# Tracing a minibinder interface on an endonuclease domain

The target is an endonuclease domain-containing protein from Pseudomonadota, possibly just one domain of it. Every structure here is modelled, and every effect on binding comes from a computed score rather than an experiment.

Target sequence: MAAPRRARAKRMRREPTEAEKLFWWEIRDRRLEGHKFKRQYLVAGYIADFVCLERKLIIELDGGQHSETTEYDAKRSADLQVHGFRVLRIWNAEIFKNMEGVIDAVLAELGSSSPSPSP

Starting design: QKELEEIIKLFEKAAGDPKSLKKVFKYASKESNPEVAKFFGYFVKALKKDGNSPEDYKAAIKNFAYILKKMLAQ

Modelled complex:
């Protein structure tokens, strides 16, 4: 049961993966409809792969872990959602095989019904 | 545009053969700027990790062409 935590720690603190570098190139410098993304950014006590604070969208690249099955990942997602963030998980394979579809999915999330929580 | 189609053909021919991939990478490094060569490396490394079908290779090649177009439009 300790192996999943070791793999997560590697992902959180190590050098960016090839998929992360390629995706960052696509979205950096407000390239995606002017939205500002930050990478490896601390949100609600968790390090997010990428985040757009303005739209409260977190994007996580996944290299083959089944994150939905771990207690830590479930709690993480719930905590982020309580803070108003949406989490979009993208397989690394999609980065290399279908970047256009990845970008379409990100744009759909950015344009969803509550772009800025204004209670 | 013709360069991208030639690269796609080279990748299709190289499907599943590391020697052919190395040739395509070397060719692309000489004909493209260093950033293109770097992105080629990312794709080669990613494709070696999987038992890829011919469809997987075609998807990856089309995807790389998409990224190349955006890179050249800068």
């Amino acid at each position: 049961m300790a192996a999943p935590r070791r793999a997560r720690a590697k992902r959180m603190r190590r050098e960016p993966t090839e998929a992360e570098k390629l995706f960052w190139w696509e979205i950096r410098d407000r390239r995606l409809e002017g939205h500002k993304f930050k990478r490896q950014y601390l949100v609600a006590g968790y390090i997010a792969d990428f985040v757009c604070l303005e739209r409260k969208l977190i994007i996580e690249l996944d290299g083959g872990q089944h994150s939905e099955t771990t207690e830590y990942d479930a709690k993480r997602s719930a905590d982020l959602q309580v803070h108003g963030f949406r989490v979009l998980r993208i397989w690394n394979a999609e980065i290399f095989k279908n970047m256009e579809g990845v970008i379409d999915a990100v744009l759909a999330e950015l344009g969803s019904s509550s772009p800025s929580p204004s209670p | 545009q013709k360069e991208l189609e030639e690269i796609i053909k080279l990748f299709e021919k190289a499907a599943g053969d590391p020697k052919s991939l190395k040739k395509v990478f070397k060719y692309a490094s000489k004909e493209s700027n260093p950033e293109v060569a770097k992105f080629f490396g990312y794709f080669v490394k990613a494709l070696k990790k999987d038992g890829n079908s011919p469809e997987d290779y075609k998807a990856a090649i089309k995807n790389f062409a998409y990224i190349l177009k955006k890179m050249l439009a800068q």

The 74-residue binder lays its third and fourth helices across a largely helical patch of the target. Binder F39, F43, A46, I67 and M71 cover a hydrophobic surface formed by target L22, W25, F96 and M99. Binder Y42 rests against target E18 and K21, and binder Y66 against target M99 and E100. Binder N63 hydrogen-bonds to the target backbone, while binder K45, D56 and K70 form salt bridges with target E18, K97 and E26, respectively.

## 1. E35->I

This variant is predicted to bind better. On binder helix 3, the glutamate only grazes target W25, whereas isoleucine settles against it, plausibly because a nonpolar side chain suits the indole ring. The mutation is carried forward.

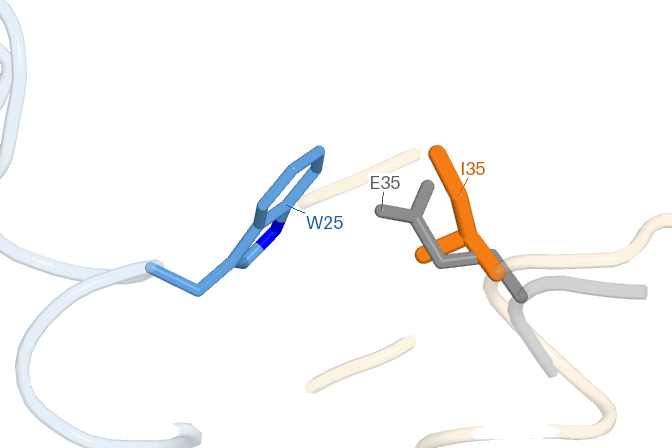
E35->I beside target W25, with the old side chain gray, the new one orange and the target's residues blue. These views use one predicted model apiece and draw its polar contacts as dashes; the text goes by what most predictions agree on, which may be fewer bonds.

## 2. F43->Y + N63->E + Y66->N

Predicted affinity is far lower, and no reliable binding mode emerges. Binder F43 gains a hydroxyl near target L22 and F96. N63 loses the amide that can donate hydrogen bonds to the target backbone, and Y66 loses the ring lying on target M99 and E100. Any of these could be responsible, and none is kept.

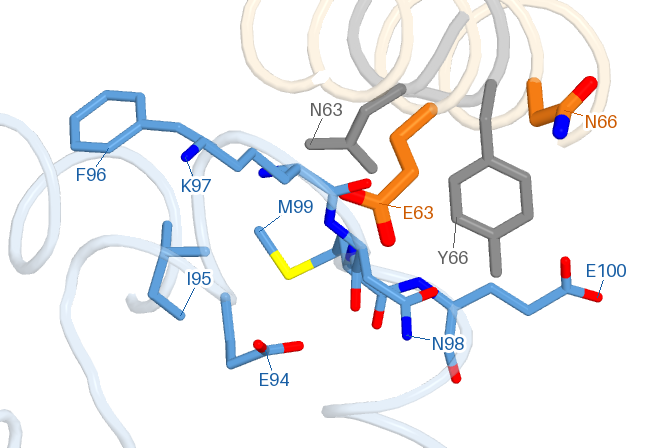
N63->E and Y66->N, overlaid on the earlier design's pose, with target residues E94 through E100.

## 3. I67->F

The mutation is computed to be strongly unfavorable. Binder I67, on helix 4, sits against target M99, and with phenylalanine the complex cannot be modelled with confidence. Both residues are hydrophobic, so size or shape is the likely problem. Isoleucine stays.

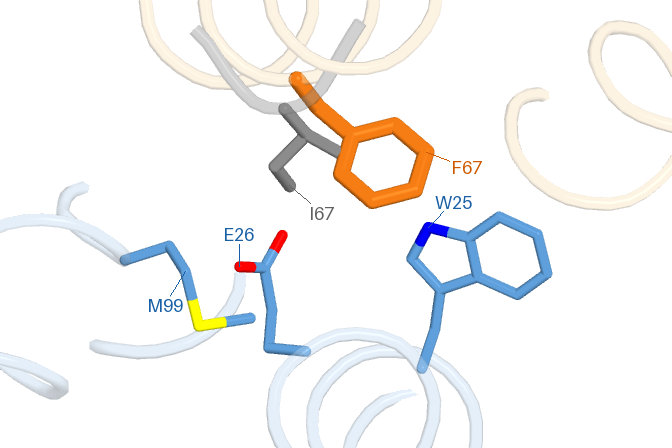
I67->F with target W25, E26 and M99.

## 4. F39->E + A59->L + A60->G

This variant is far inferior by the score, with an uncertain placement, and is dropped. A charge replaces the binder ring that covers target L22 and W25, which looks costly. However, enlarging binder A59 beside target K97 could also contribute, as could putting a flexible glycine into helix 4.

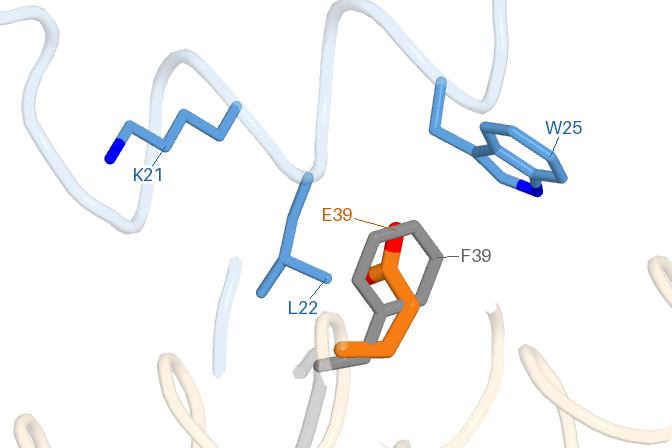
F39->E, overlaid on the earlier design's pose, with target K21, L22 and W25.

## 5. Y42->R + D56->E + A60->S

The combination is predicted to bind much worse, and no dependable pose is found. Binder Y42 loses the ring that spans target E18, K21 and L22. The other changes are milder, lengthening the acid paired with target K97 and adding a hydroxyl at the fringe. The ring is the natural suspect, though this variant cannot isolate it. All three are discarded.

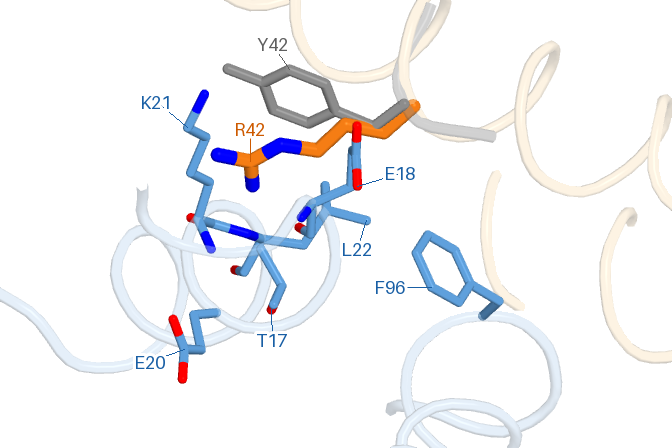
Y42->R, overlaid on the earlier design's pose, with target residues including E18, K21, L22 and F96.

## 6. Y42->I

Predicted affinity is much lower, and the binder's placement becomes doubtful. Isoleucine is hydrophobic, but probably too short and too differently shaped to replace a flat ring across target E18, K21 and L22. Tyrosine is retained.

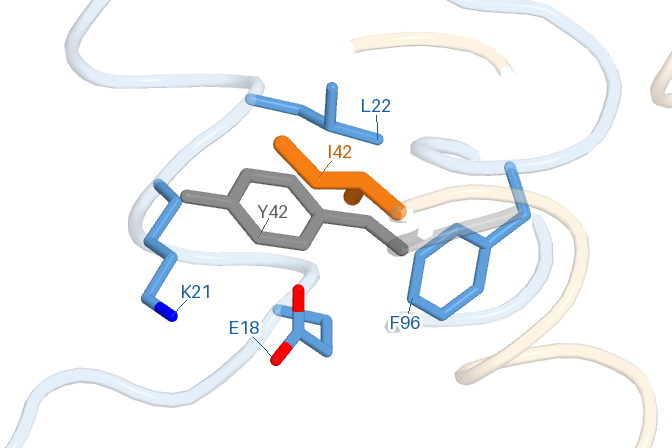
Y42->I with target E18, K21, L22 and F96.

## 7. F43->Y

On its own, this mutation is computed to be highly unfavorable, leaving no trustworthy pose. Binder F43 nestles against target L22 and F96, where an added hydroxyl may lack room or a hydrogen-bond partner. It is rejected, and it could by itself explain the outcome of variant 2.

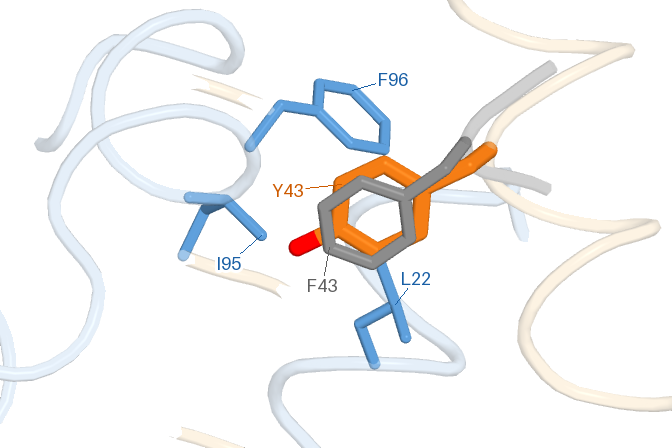
F43->Y with target L22, I95 and F96.

## 8. G51->P

Predicted affinity is essentially unchanged. The position lies in a binder loop, and neither residue makes lasting contact with the target. The best design so far keeps its glycine.

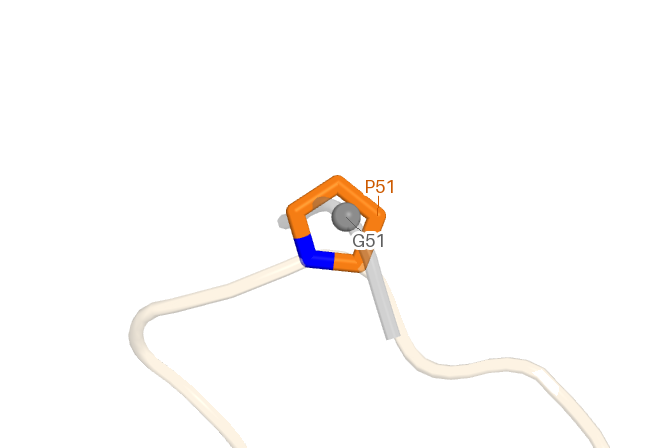
G51->P, with no target residue near enough to draw.

## 9. I35->M + Y42->D + I67->R

The variant is inferior by the score and has no convincing pose. It alters the binder's contact with target W25, replaces the Y42 ring with an acid near target E18, and brings a charge up to target M99. The two new charges look poorly placed, but their effects cannot be separated, and nothing is kept.

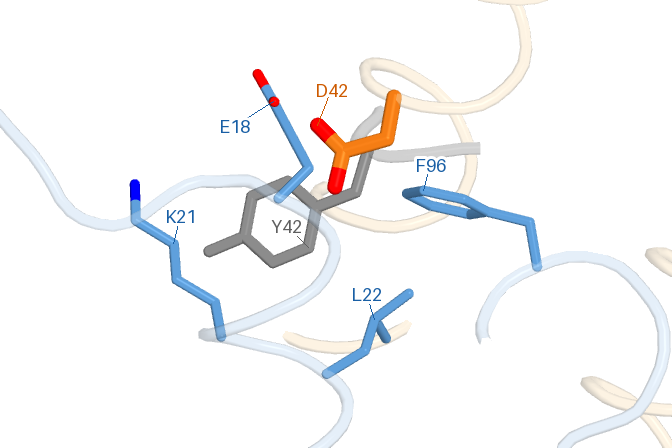
Y42->D, overlaid on the earlier design's pose, with target E18, K21, L22 and F96.

## 10. K45->R

Predicted affinity is higher. Like lysine, arginine on binder helix 3 leans on target E18 and forms a salt bridge with it, while binder A59 loses contact with target K97. The guanidinium group may engage the carboxylate better, although the contacts alone do not explain the gain. R45 joins I35 in the best design so far.

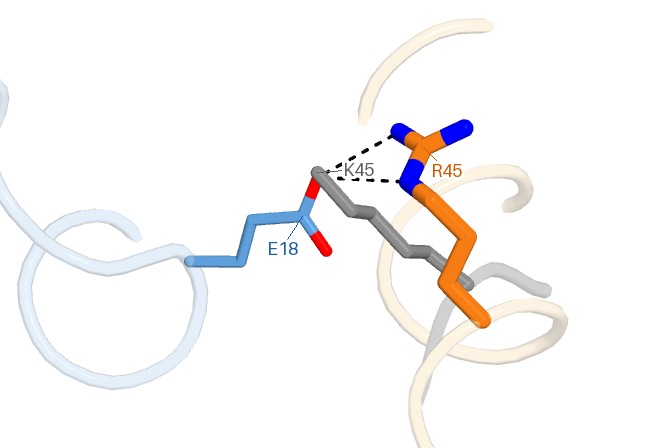
K45->R beside target E18.

## 11. F43->Y + N63->G + I67->F

This set is predicted to bind far worse, with no reliable model of the complex. Glycine removes the hydrogen bonds from binder N63 to the backbone of target I95, F96 and M99. Since each of the other mutations scores very poorly alone, we learn little about the glycine. The set is dropped.

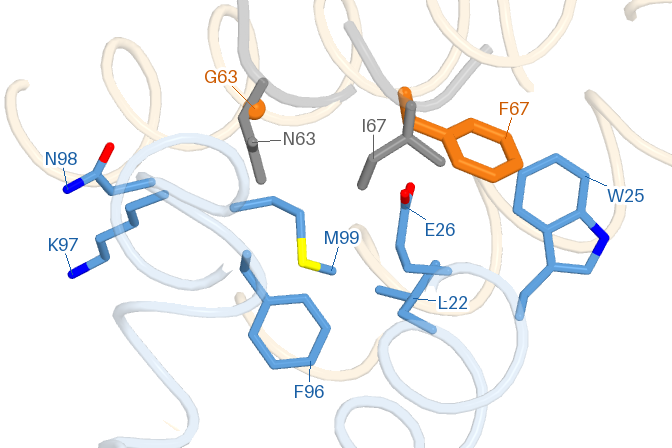
N63->G and I67->F with target L22, W25, E26 and F96 through M99.

## 12. I67->F

With R45 present, the mutation is again computed to be strongly unfavorable, and the pose remains uncertain. Binder I67 here touches both target L22 and M99, a space that a rigid ring seems to fit badly. Isoleucine remains.

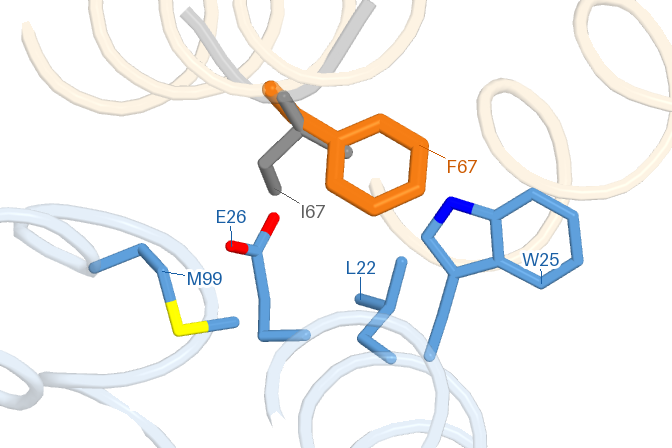
I67->F with target L22, W25, E26 and M99.

## 13. Y42->I

The variant is far inferior by the score in this background too. This time there is a pose to inspect: isoleucine still touches target E18 and K21 and adds L22, but binder R45 no longer packs against E18. The tyrosine may help support that neighbor, so it stays.

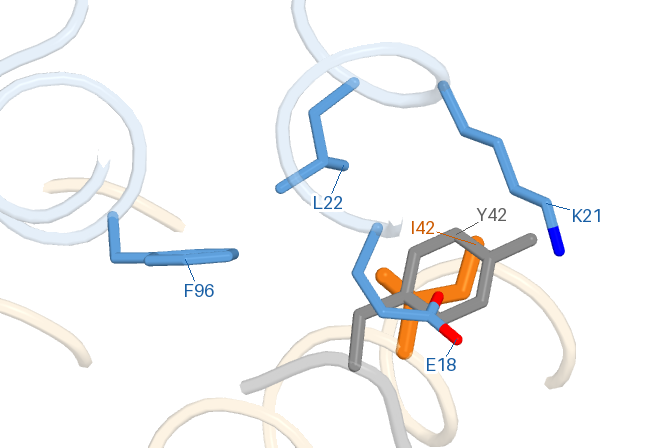
Y42->I among target E18, K21, L22 and F96.

## 14. I35->E + A60->Y + N63->G

Together these mutations are predicted to bind better. Binder A60 hardly reached target F96 and K97, and tyrosine now lies against both. Glycine gives up the hydrogen bonds of N63, perhaps making room for that ring one helical turn away. The restored glutamate at 35 now hydrogen-bonds to target W25.

Elsewhere, binder Y42 reaches target F96, A59 regains K97 and I67 reaches W25, while D56 loses its packing against K97. This suggests a small reseating of the binder. No single mutation can take the credit, and all three are carried forward.

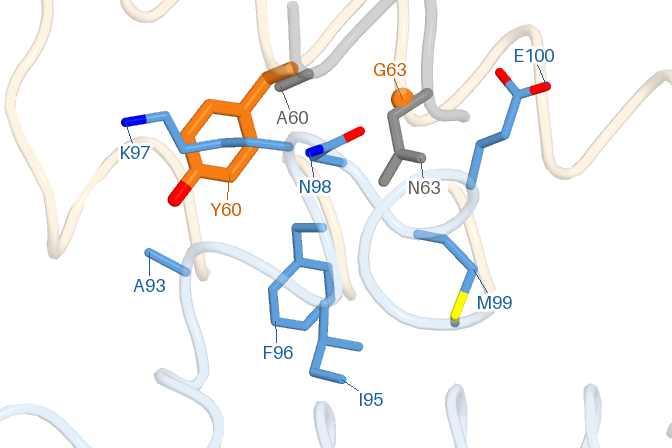
N63->G and A60->Y with target A93 and I95 through E100.

## 15. A65->I

This mutation is computed to be favorable. Neither residue makes persistent contact with the target, but the neighboring binder Y66 gains a hydrogen bond to target E26. The effect is presumably indirect, perhaps through the packing of helix 4. I65 enters the best design so far.

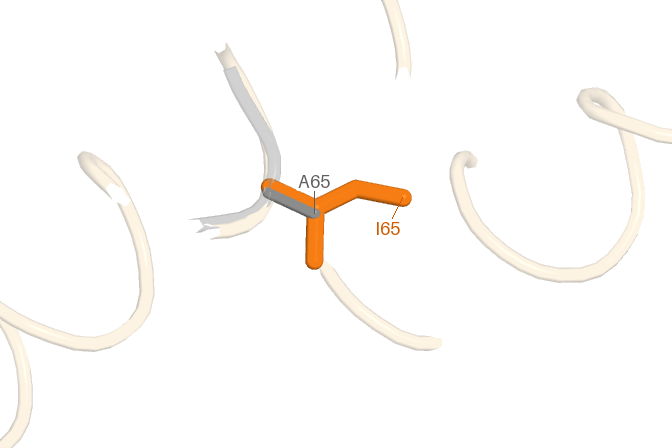
A65->I, with no target residue within drawing range.

## 16. I67->F

Once more, predicted affinity is far lower. The ring touches target L22 and W25 but loses M99. Binder E35 stops packing against target W25, Y42 leaves target F96, and a salt bridge from binder D50 to target K97 disappears. The larger side chain seems to unseat the wider interface, and it is not adopted.

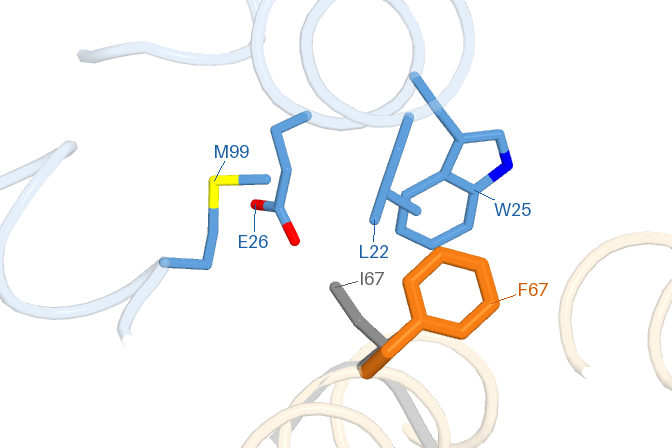
I67->F among target L22, W25, E26 and M99.

## What this target wants from a binder

The best design overall is variant 15, which differs from the start by K45->R + A60->Y + N63->G + A65->I. It is predicted to bind far better than the starting design, and its interface is modelled with confidence.

Final design: QKELEEIIKLFEKAAGDPKSLKKVFKYASKESNPEVAKFFGYFVRALKKDGNSPEDYKAYIKGFIYILKKMLAQ

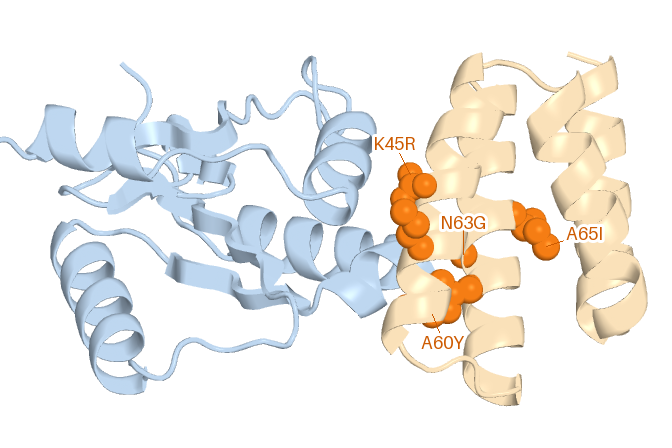
The final complex, with the target pale blue, the binder pale orange and side chains that differ from the start as orange spheres.

The predictions favor a closely fitted hydrophobic core over target L22, W25, F96 and M99. Single mutations support phenylalanine at binder 43, isoleucine at 67 and tyrosine at 42. Binder F39 and M71 also cover target W25, although neither was changed alone. Tyrosine at 60, against target F96 and K97, is favored in combination with glycine at 63 and glutamate at 35.

Around the rim, the modelled interface pairs opposite charges: binder R45 with target E18, K70 with E26, and D50 and D56 with K97. Arginine is preferred to lysine at 45. Binder 35 can meet target W25 through nonpolar packing or a hydrogen bond, and isoleucine at 65 appears to help from outside the interface, next to the Y66 that bonds to target E26.

The predictions argue against a hydroxyl on the ring at 43, a phenylalanine at 67 and loss of the ring at 42. Less certainly, since these changes only came in combinations, they also disfavor charges at core positions 39 and 67.